# Mutations in a minibinder against a DUF370 domain-containing protein

The binder covered a strand and the neighbouring helices of its target, a DUF370 domain-containing protein from Bacillales. The third strand of this 73-residue minibinder paired with the target's backbone, while its second helix lay across a largely nonpolar patch.

Target sequence: MFIHLGGEKIIRSSELIAIFDLSMGKSSKISKQYIAEAMKNKQIEIIGEEENKSLVLTQSKVYYSPISSMTLKKRAHQLLTN

Starting binder sequence: EFNVAIEEEYSGGRVSLFFELEEREGGGEEVLDRIIVVFRDAEEAEELKREVRRARSKEEALRAIFRRILELQ

Folding the sequences together gives this model.
Amino acid sequence: MFIHLGGEKIIRSSELIAIFDLSMGKSSKISKQYIAEAMKNKQIEIIGEEENKSLVLTQSKVYYSPISSMTLKKRAHQLLTN
Amino acid sequence: EFNVAIEEEYSGGRVSLFFELEEREGGGEEVLDRIIVVFRDAEEAEELKREVRRARSKEEALRAIFRRILELQ
């Protein structure tokens, strides 16, 4: 199963650990601190040039995606229904 | 005051929990976190749901969620 993260980036759904919403800019200070810890020692990839709406955490990489967390959730769900 | 919404979905042979955590202070400033966590095991998802539902504050809920995320790495 594959999930499109925006631009031309596609990942296997099995790589996903977590998705954080960036679109509101309202994350708590403690969330930001924990996110930084989770990103430690991971390669970071920024997808496209648009505003980042979500942060996608996988085992080895972190992606900044222009696709909202809610849309990514729907994409993962829709792959099951085909 | 502290509000939690949790949705659970089965997706791609995995269980996903969607957390929406909101805490409003007396000044009307809203702090909202939306986090999706993906599990391979439904029992792990159930355990985290119980921990978050027991939380008395947004900070306590976030600590539980992120502890699990770090463990999944």
């Amino acid at each position: 199963m594959f999930i499109h993260l925006g631009g031309e980036k596609i990942i296997r759904s099995s790589e996903l650990i977590a998705i954080f919403d960036l679109s509101m800019g309202k994350s708590s200070k403690i969330s930001k601190q924990y996110i930084a810890e989770a990103m430690k020692n991971k390669q970071i990839e920024i997808i496209g040039e648009e505003e980042n709406k979500s942060l996608v955490l996988t085992q080895s990489k972190v992606y900044y995606s222009p696709i909202s967390s809610m849309t990514l959730k729907k994409r993962a769900h829709q792959l099951l229904t085909n | 005051e502290f509000n939690v919404a949790i949705e659970e979905e089965y997706s791609g042979g995995r269980v996903s929990l969607f957390f929406e955590l909101e805490e409003r202070e007396g000044g009307g400033e809203e702090v909202l976190d939306r986090i999706i966590v993906v599990f391979r095991d439904a029992e792990e998802a159930e355990e985290l749901k119980r921990e978050v539902r027991r939380a008395r504050s947004k900070e306590e809920a976030l600590r539980a969620i992120f502890r699990r995320i770090l463990e999944l790495q």

All structures were predicted, and each binding outcome was computed from the modelled interface rather than measured. Every round mutated the running best, initially the starting design, and was judged against it.

## Round 1: E7Q and L32S

With E7Q and L32S, the design was expected to be a comparable binder, and neither mutation was kept. On the binder's first strand, neutral Gln7 gave up a salt bridge to target Lys73, suggesting that this pairing was dispensable. On the third, Leu32 had only grazed target Lys26 and Ser27, and Ser32 merely brushed target Met24.

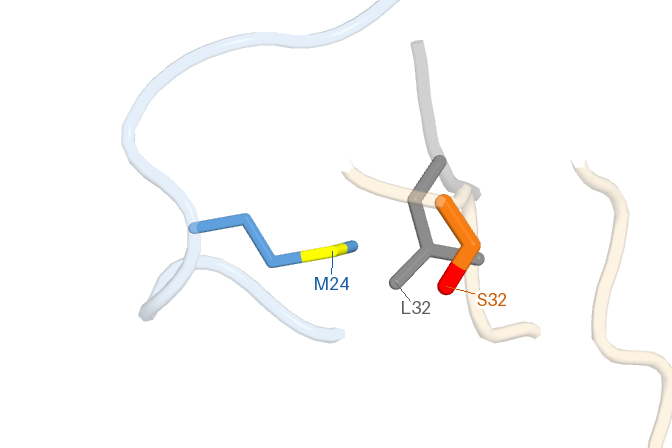
L32S is shown beside target Met24, with the old side chain gray, the new one orange and the target residue blue. Dashes in these pictures mark polar contacts in a single prediction; the discussion ignores those that don't recur across predictions.

## Round 2: D33W and Q73E

D33W with Q73E was expected to give a far weaker binder and was discarded. Asp33, on the binder's third strand, had hydrogen-bonded to target Ser28 and Ser31. Tryptophan lost those bonds and rested against target Ser27, Ser31 and Ile35. At the binder's C-terminus, Glu73 exchanged a hydrogen bond to target Lys42 for a salt bridge. Losing the serine bonds was a plausible cause, although neither mutation was tested alone.

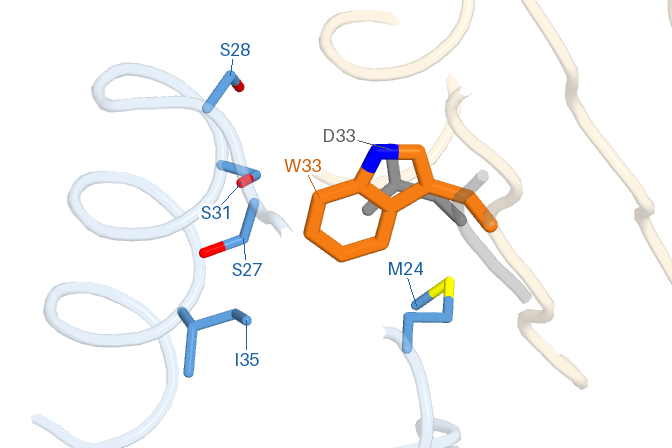
D33W is shown among target Met24, Ser27, Ser28, Ser31 and Ile35.

## Round 3: E30N and R34E

E30N and R34E, both on the third strand, left predicted binding about the same and were dropped. Binder position 30 lost only a marginal contact with target Lys26. Binder Glu34 replaced a salt bridge to target Asp21 with a pair of like charges. Its backbone hydrogen bond to that residue survived, which may explain the tolerance.

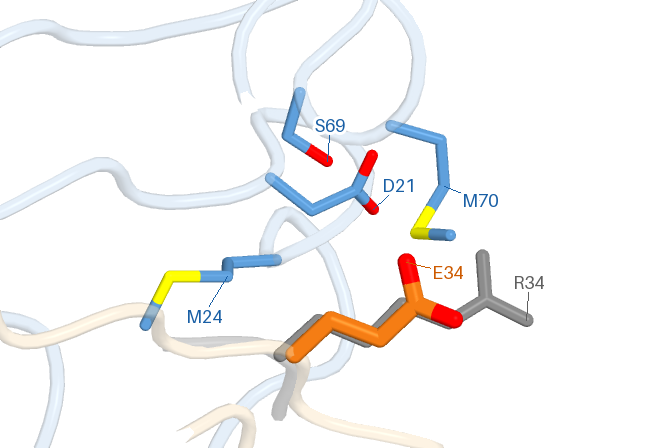
R34E appears with target Asp21, Met24, Ser69 and Met70.

## Round 4: E59M and R63N

The E59M and R63N variant was expected to be an equivalent binder, so the running best stood. Both second-helix positions kept their roles: binder Met59 lay against target Ile30, and the amide of binder Asn63 preserved a hydrogen bond to target Tyr34.

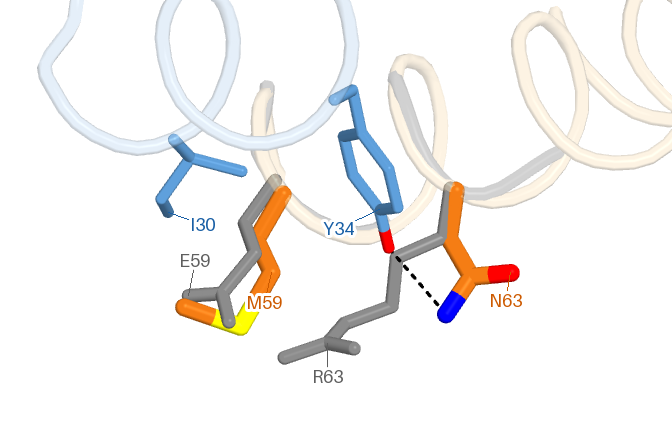
R63N and E59M are drawn with target Ile30 and Tyr34.

## Round 5: L32R and R63L

L32R and R63L made no appreciable difference to expected binding and were set aside. Binder Arg32 stayed at the fringe of target Lys26 and Ser27, while binder Leu63 traded a hydrogen bond for packing against target Tyr34. A new salt bridge between binder Glu29 and target Lys26 brought no evident benefit.

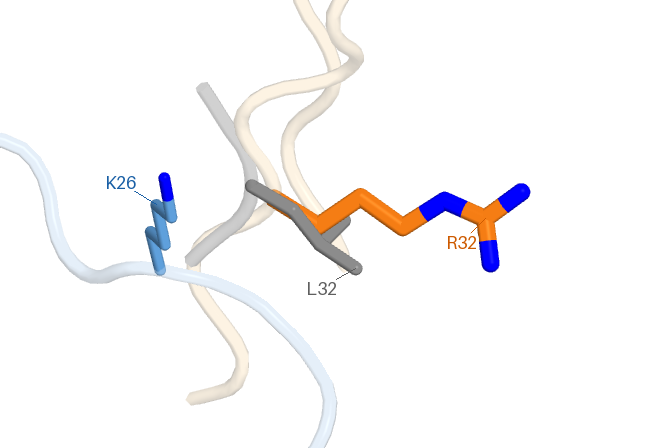
L32R is shown near target Lys26.

## Round 6: Y10M and S11N

A similar binder was expected from Y10M and S11N, which were not retained. On the binder's first strand, position 10 had no consistent target contact with either side chain. Binder Ser11 had skimmed target Ala76, His77 and Leu80, and asparagine settled more closely against that leucine.

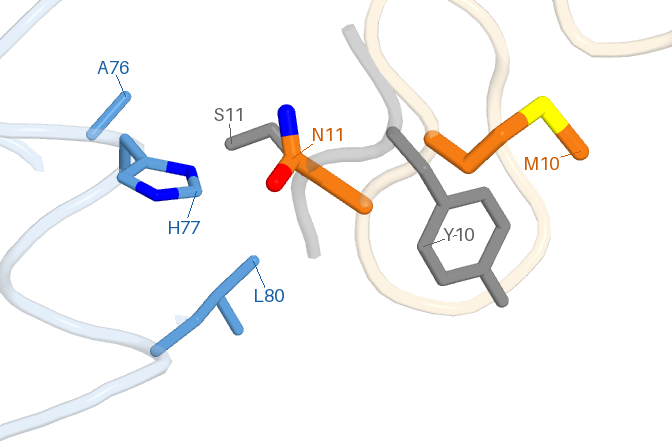
S11N and Y10M appear with target Ala76, His77 and Leu80.

## Round 7: E7D and E9M

After E7D and E9M, predicted binding was essentially unchanged, as was the running best. Both first-strand glutamates had formed salt bridges with target Lys73. Binder Asp7 kept its bridge and Met9 kept only the packing, suggesting that this lysine did not need two acidic partners.

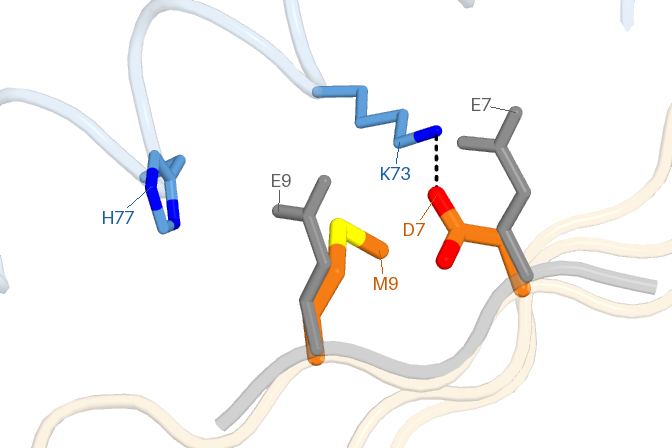
E9M and E7D are shown with target Lys73 and His77.

## Round 8: L32F and L70V

L32F with L70V was expected to make neither a stronger nor a weaker binder, and was not adopted. The larger binder Phe32 reached target Met24, whereas the shorter Val70, on the binder's second helix, lost touch with target Ala38. The two effects may have cancelled, or both may have been small.

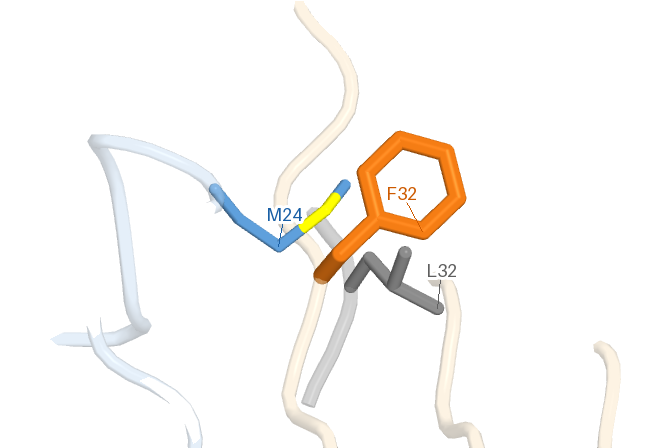
L32F is drawn beside target Met24.

## Round 9: S11D and E59K

S11D and E59K left expected binding level and were dropped. Binder Asp11 rested against target Leu80, as asparagine had. Binder Lys59 still met target Ile30 despite the charge reversal, so this contact probably relied on the aliphatic stretch common to glutamate, methionine and lysine.

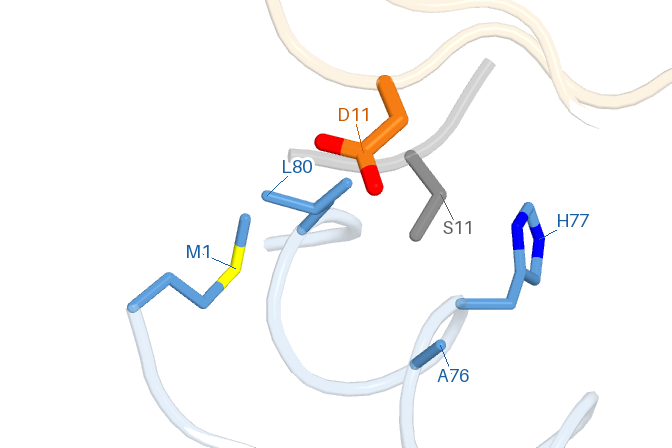
S11D appears with target Met1, Ala76, His77 and Leu80.

## Round 10: I35Y and F66G

The design carrying I35Y and F66G was expected to be a weaker binder and was rejected. Phe66, on the binder's second helix, had nestled among target Phe20, Ser31, Tyr34 and Ile35, whereas glycine scarcely reached the tyrosine. Binder Tyr35, on the third strand, kept contact with target Phe20 and added a hydrogen bond to target Ser31. Removing the phenyl ring probably left a gap, although I35Y could also have contributed to the decline.

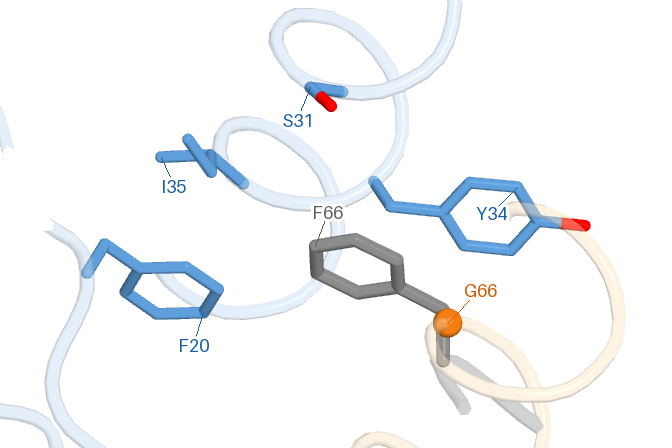
F66G is shown among target Phe20, Ser31, Tyr34 and Ile35.

## Round 11: I36Y and Q73E

I36Y and Q73E were expected to yield a comparable binder and were not kept. Binder Tyr36 preserved the third strand's backbone bond to target Ile19 and extended its packing to target Ala76 and His77. Binder Glu73 lost the hydrogen bond to target Lys42. The tolerance of Q73E here pointed to D33W as the likelier problem in round 2.

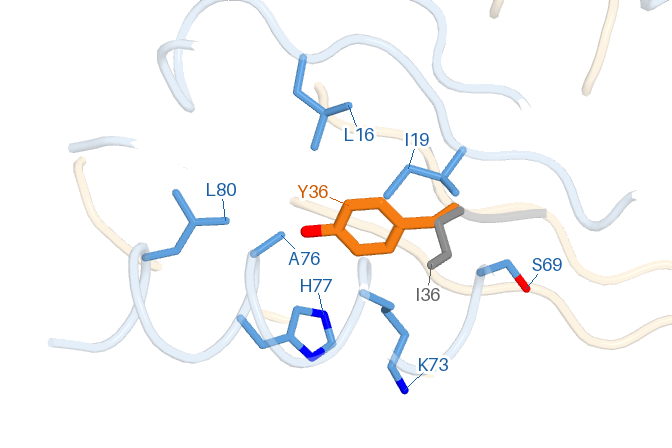
I36Y is drawn with target residues including Ile19, Lys73, Ala76 and His77.

## Round 12: E1G and D33E

With E1G and D33E, the design was expected to be a stronger binder and became the running best. Binder Glu33 retained the hydrogen bonds to target Ser28 and Ser31 and added packing against target Ser27. An extra methylene plausibly improved the fit while keeping the carboxylate that tryptophan lacked. Binder position 1 made no lasting target contact before or after, though its effect was not separated.

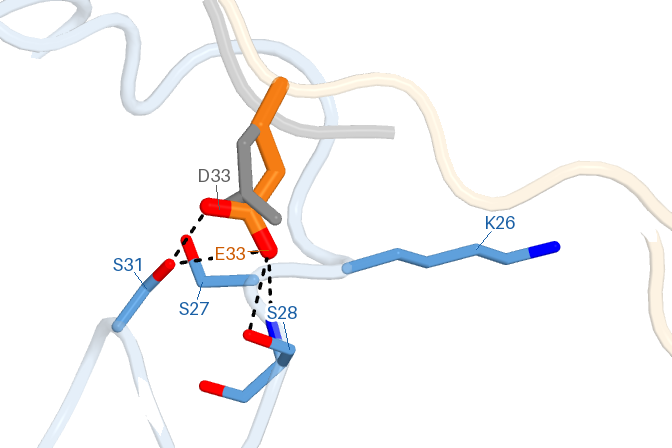
D33E appears with target Lys26, Ser27, Ser28 and Ser31.

## Round 13: R63I and I69W

A far weaker binder was expected from R63I and I69W, and both were discarded. On the binder's second helix, Ile63 moved closer to target Tyr34. Binder Trp69 kept isoleucine's contacts with target Ala18 and Phe20 and added target Ala38 and Leu57, but binder Gln73 lost its hydrogen bond to target Lys42. Because position 63 had accepted asparagine and leucine, crowding by tryptophan was the more likely explanation.

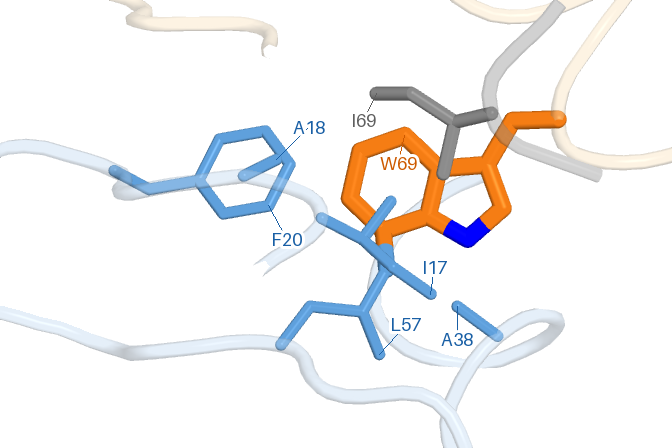
I69W is shown among target Ile17, Ala18, Phe20, Ala38 and Leu57.

## Round 14: R14L and K58Y

R14L and K58Y were expected to produce a stronger binder and were carried forward. On the binder's second strand, Leu14 swapped arginine's hydrogen bond to target Ser13 for nonpolar contact with target Ala76. On its second helix, Tyr58 lay against and hydrogen-bonded to target Ser28, which lysine had hardly reached. Binder Ser11 and Ser16 also gained hydrogen bonds to target His77. Either mutation, or both, could have been responsible.

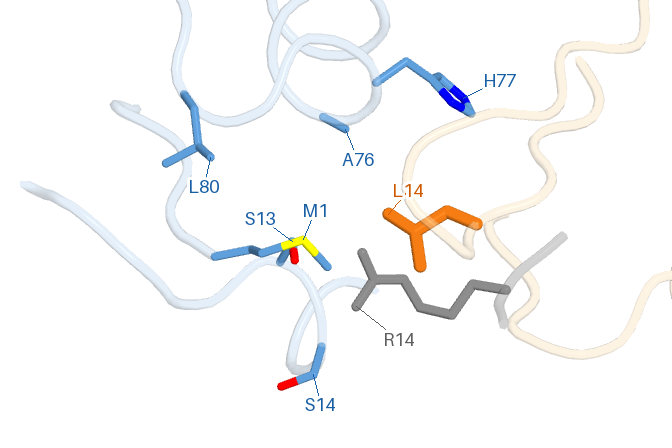
R14L is drawn with target residues including Ser13, Ser14, Ala76 and His77.

## Round 15: E8V and G12I

The E8V and G12I variant was expected to be a stronger binder and replaced the running best. In a binder loop, Ile12 gave target Leu79 a nonpolar partner where glycine had made only glancing contact. Binder Leu14 shifted from target Ala76 to His77, while binder Ser11 lost its backbone-mediated bonds to that histidine. Binder position 8 remained outside the interface, but valine favors strands and may have helped indirectly.

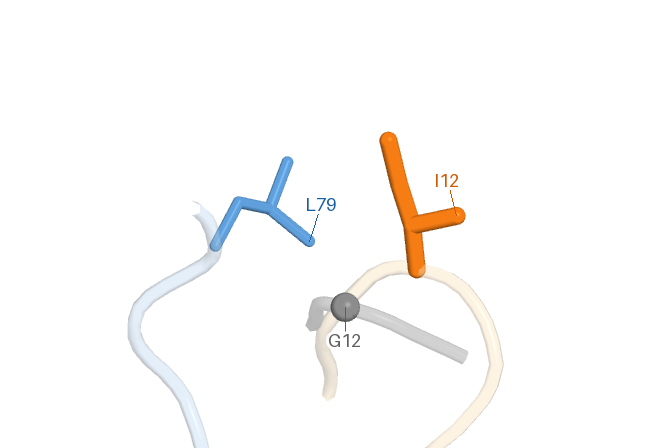
G12I is shown beside target Leu79.

## Round 16: N3R and E46R

N3R and E46R left predicted binding much as it was and were not retained. These positions, on the binder's first strand and first helix, had no sustained target contact before or after. A salt bridge reappeared between binder Arg34 and target Asp21 without evident gain.

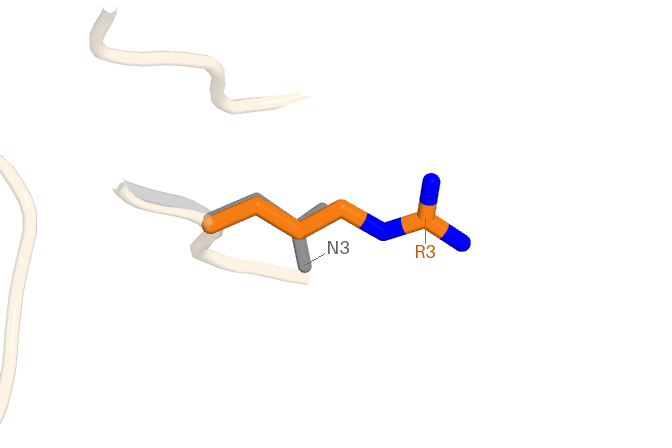
N3R is shown with no target residue close enough to be drawn.

## The resulting design

The best design came from round 15 and carried E1G, E8V, G12I, R14L, D33E and K58Y. It was expected to be a far stronger binder than the starting design, and its interface was predicted with confidence.

Final binder sequence: GFNVAIEVEYSIGLVSLFFELEEREGGGEEVLERIIVVFRDAEEAEELKREVRRARSYEEALRAIFRRILELQ

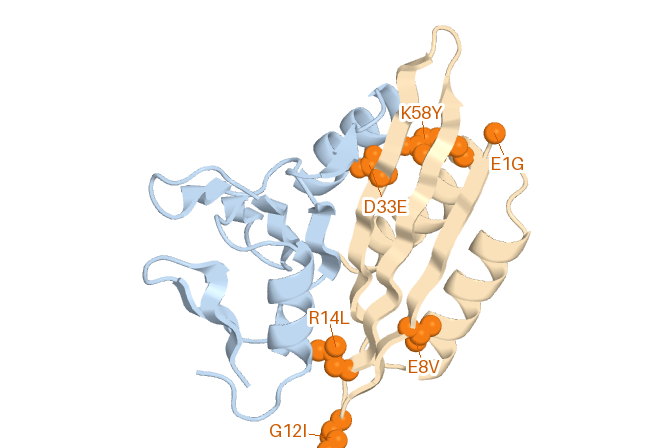
The final complex is shown with the target pale blue, the binder pale orange and the mutated side chains as orange spheres.

## What the target wanted from a binder

The predictions favored a strand whose backbone, at binder positions 32, 34, 36 and 38, paired with target Lys26, Asp21, Ile19 and Ile17. Beside it, the nonpolar binder residues Ile35, Phe66 and Ile69 gathered around target Phe20, with a ring apparently suiting position 66 and moderate bulk suiting 69. Binder position 33 did best with an acid, glutamate in the best design, facing the target's serines.

The favored designs also placed aliphatic side chains at binder positions 12 and 14 against target Leu79 and His77, and a tyrosine at binder position 58 against target Ser28. Individual salt bridges appeared to matter little, and binder positions 32 and 59 accepted varied chemistry. Because mutations came in pairs, these assignments remained inferences. On that basis, the predictions argued against tryptophan at binder position 33 or 69, and against stripping the side chain from binder Phe66.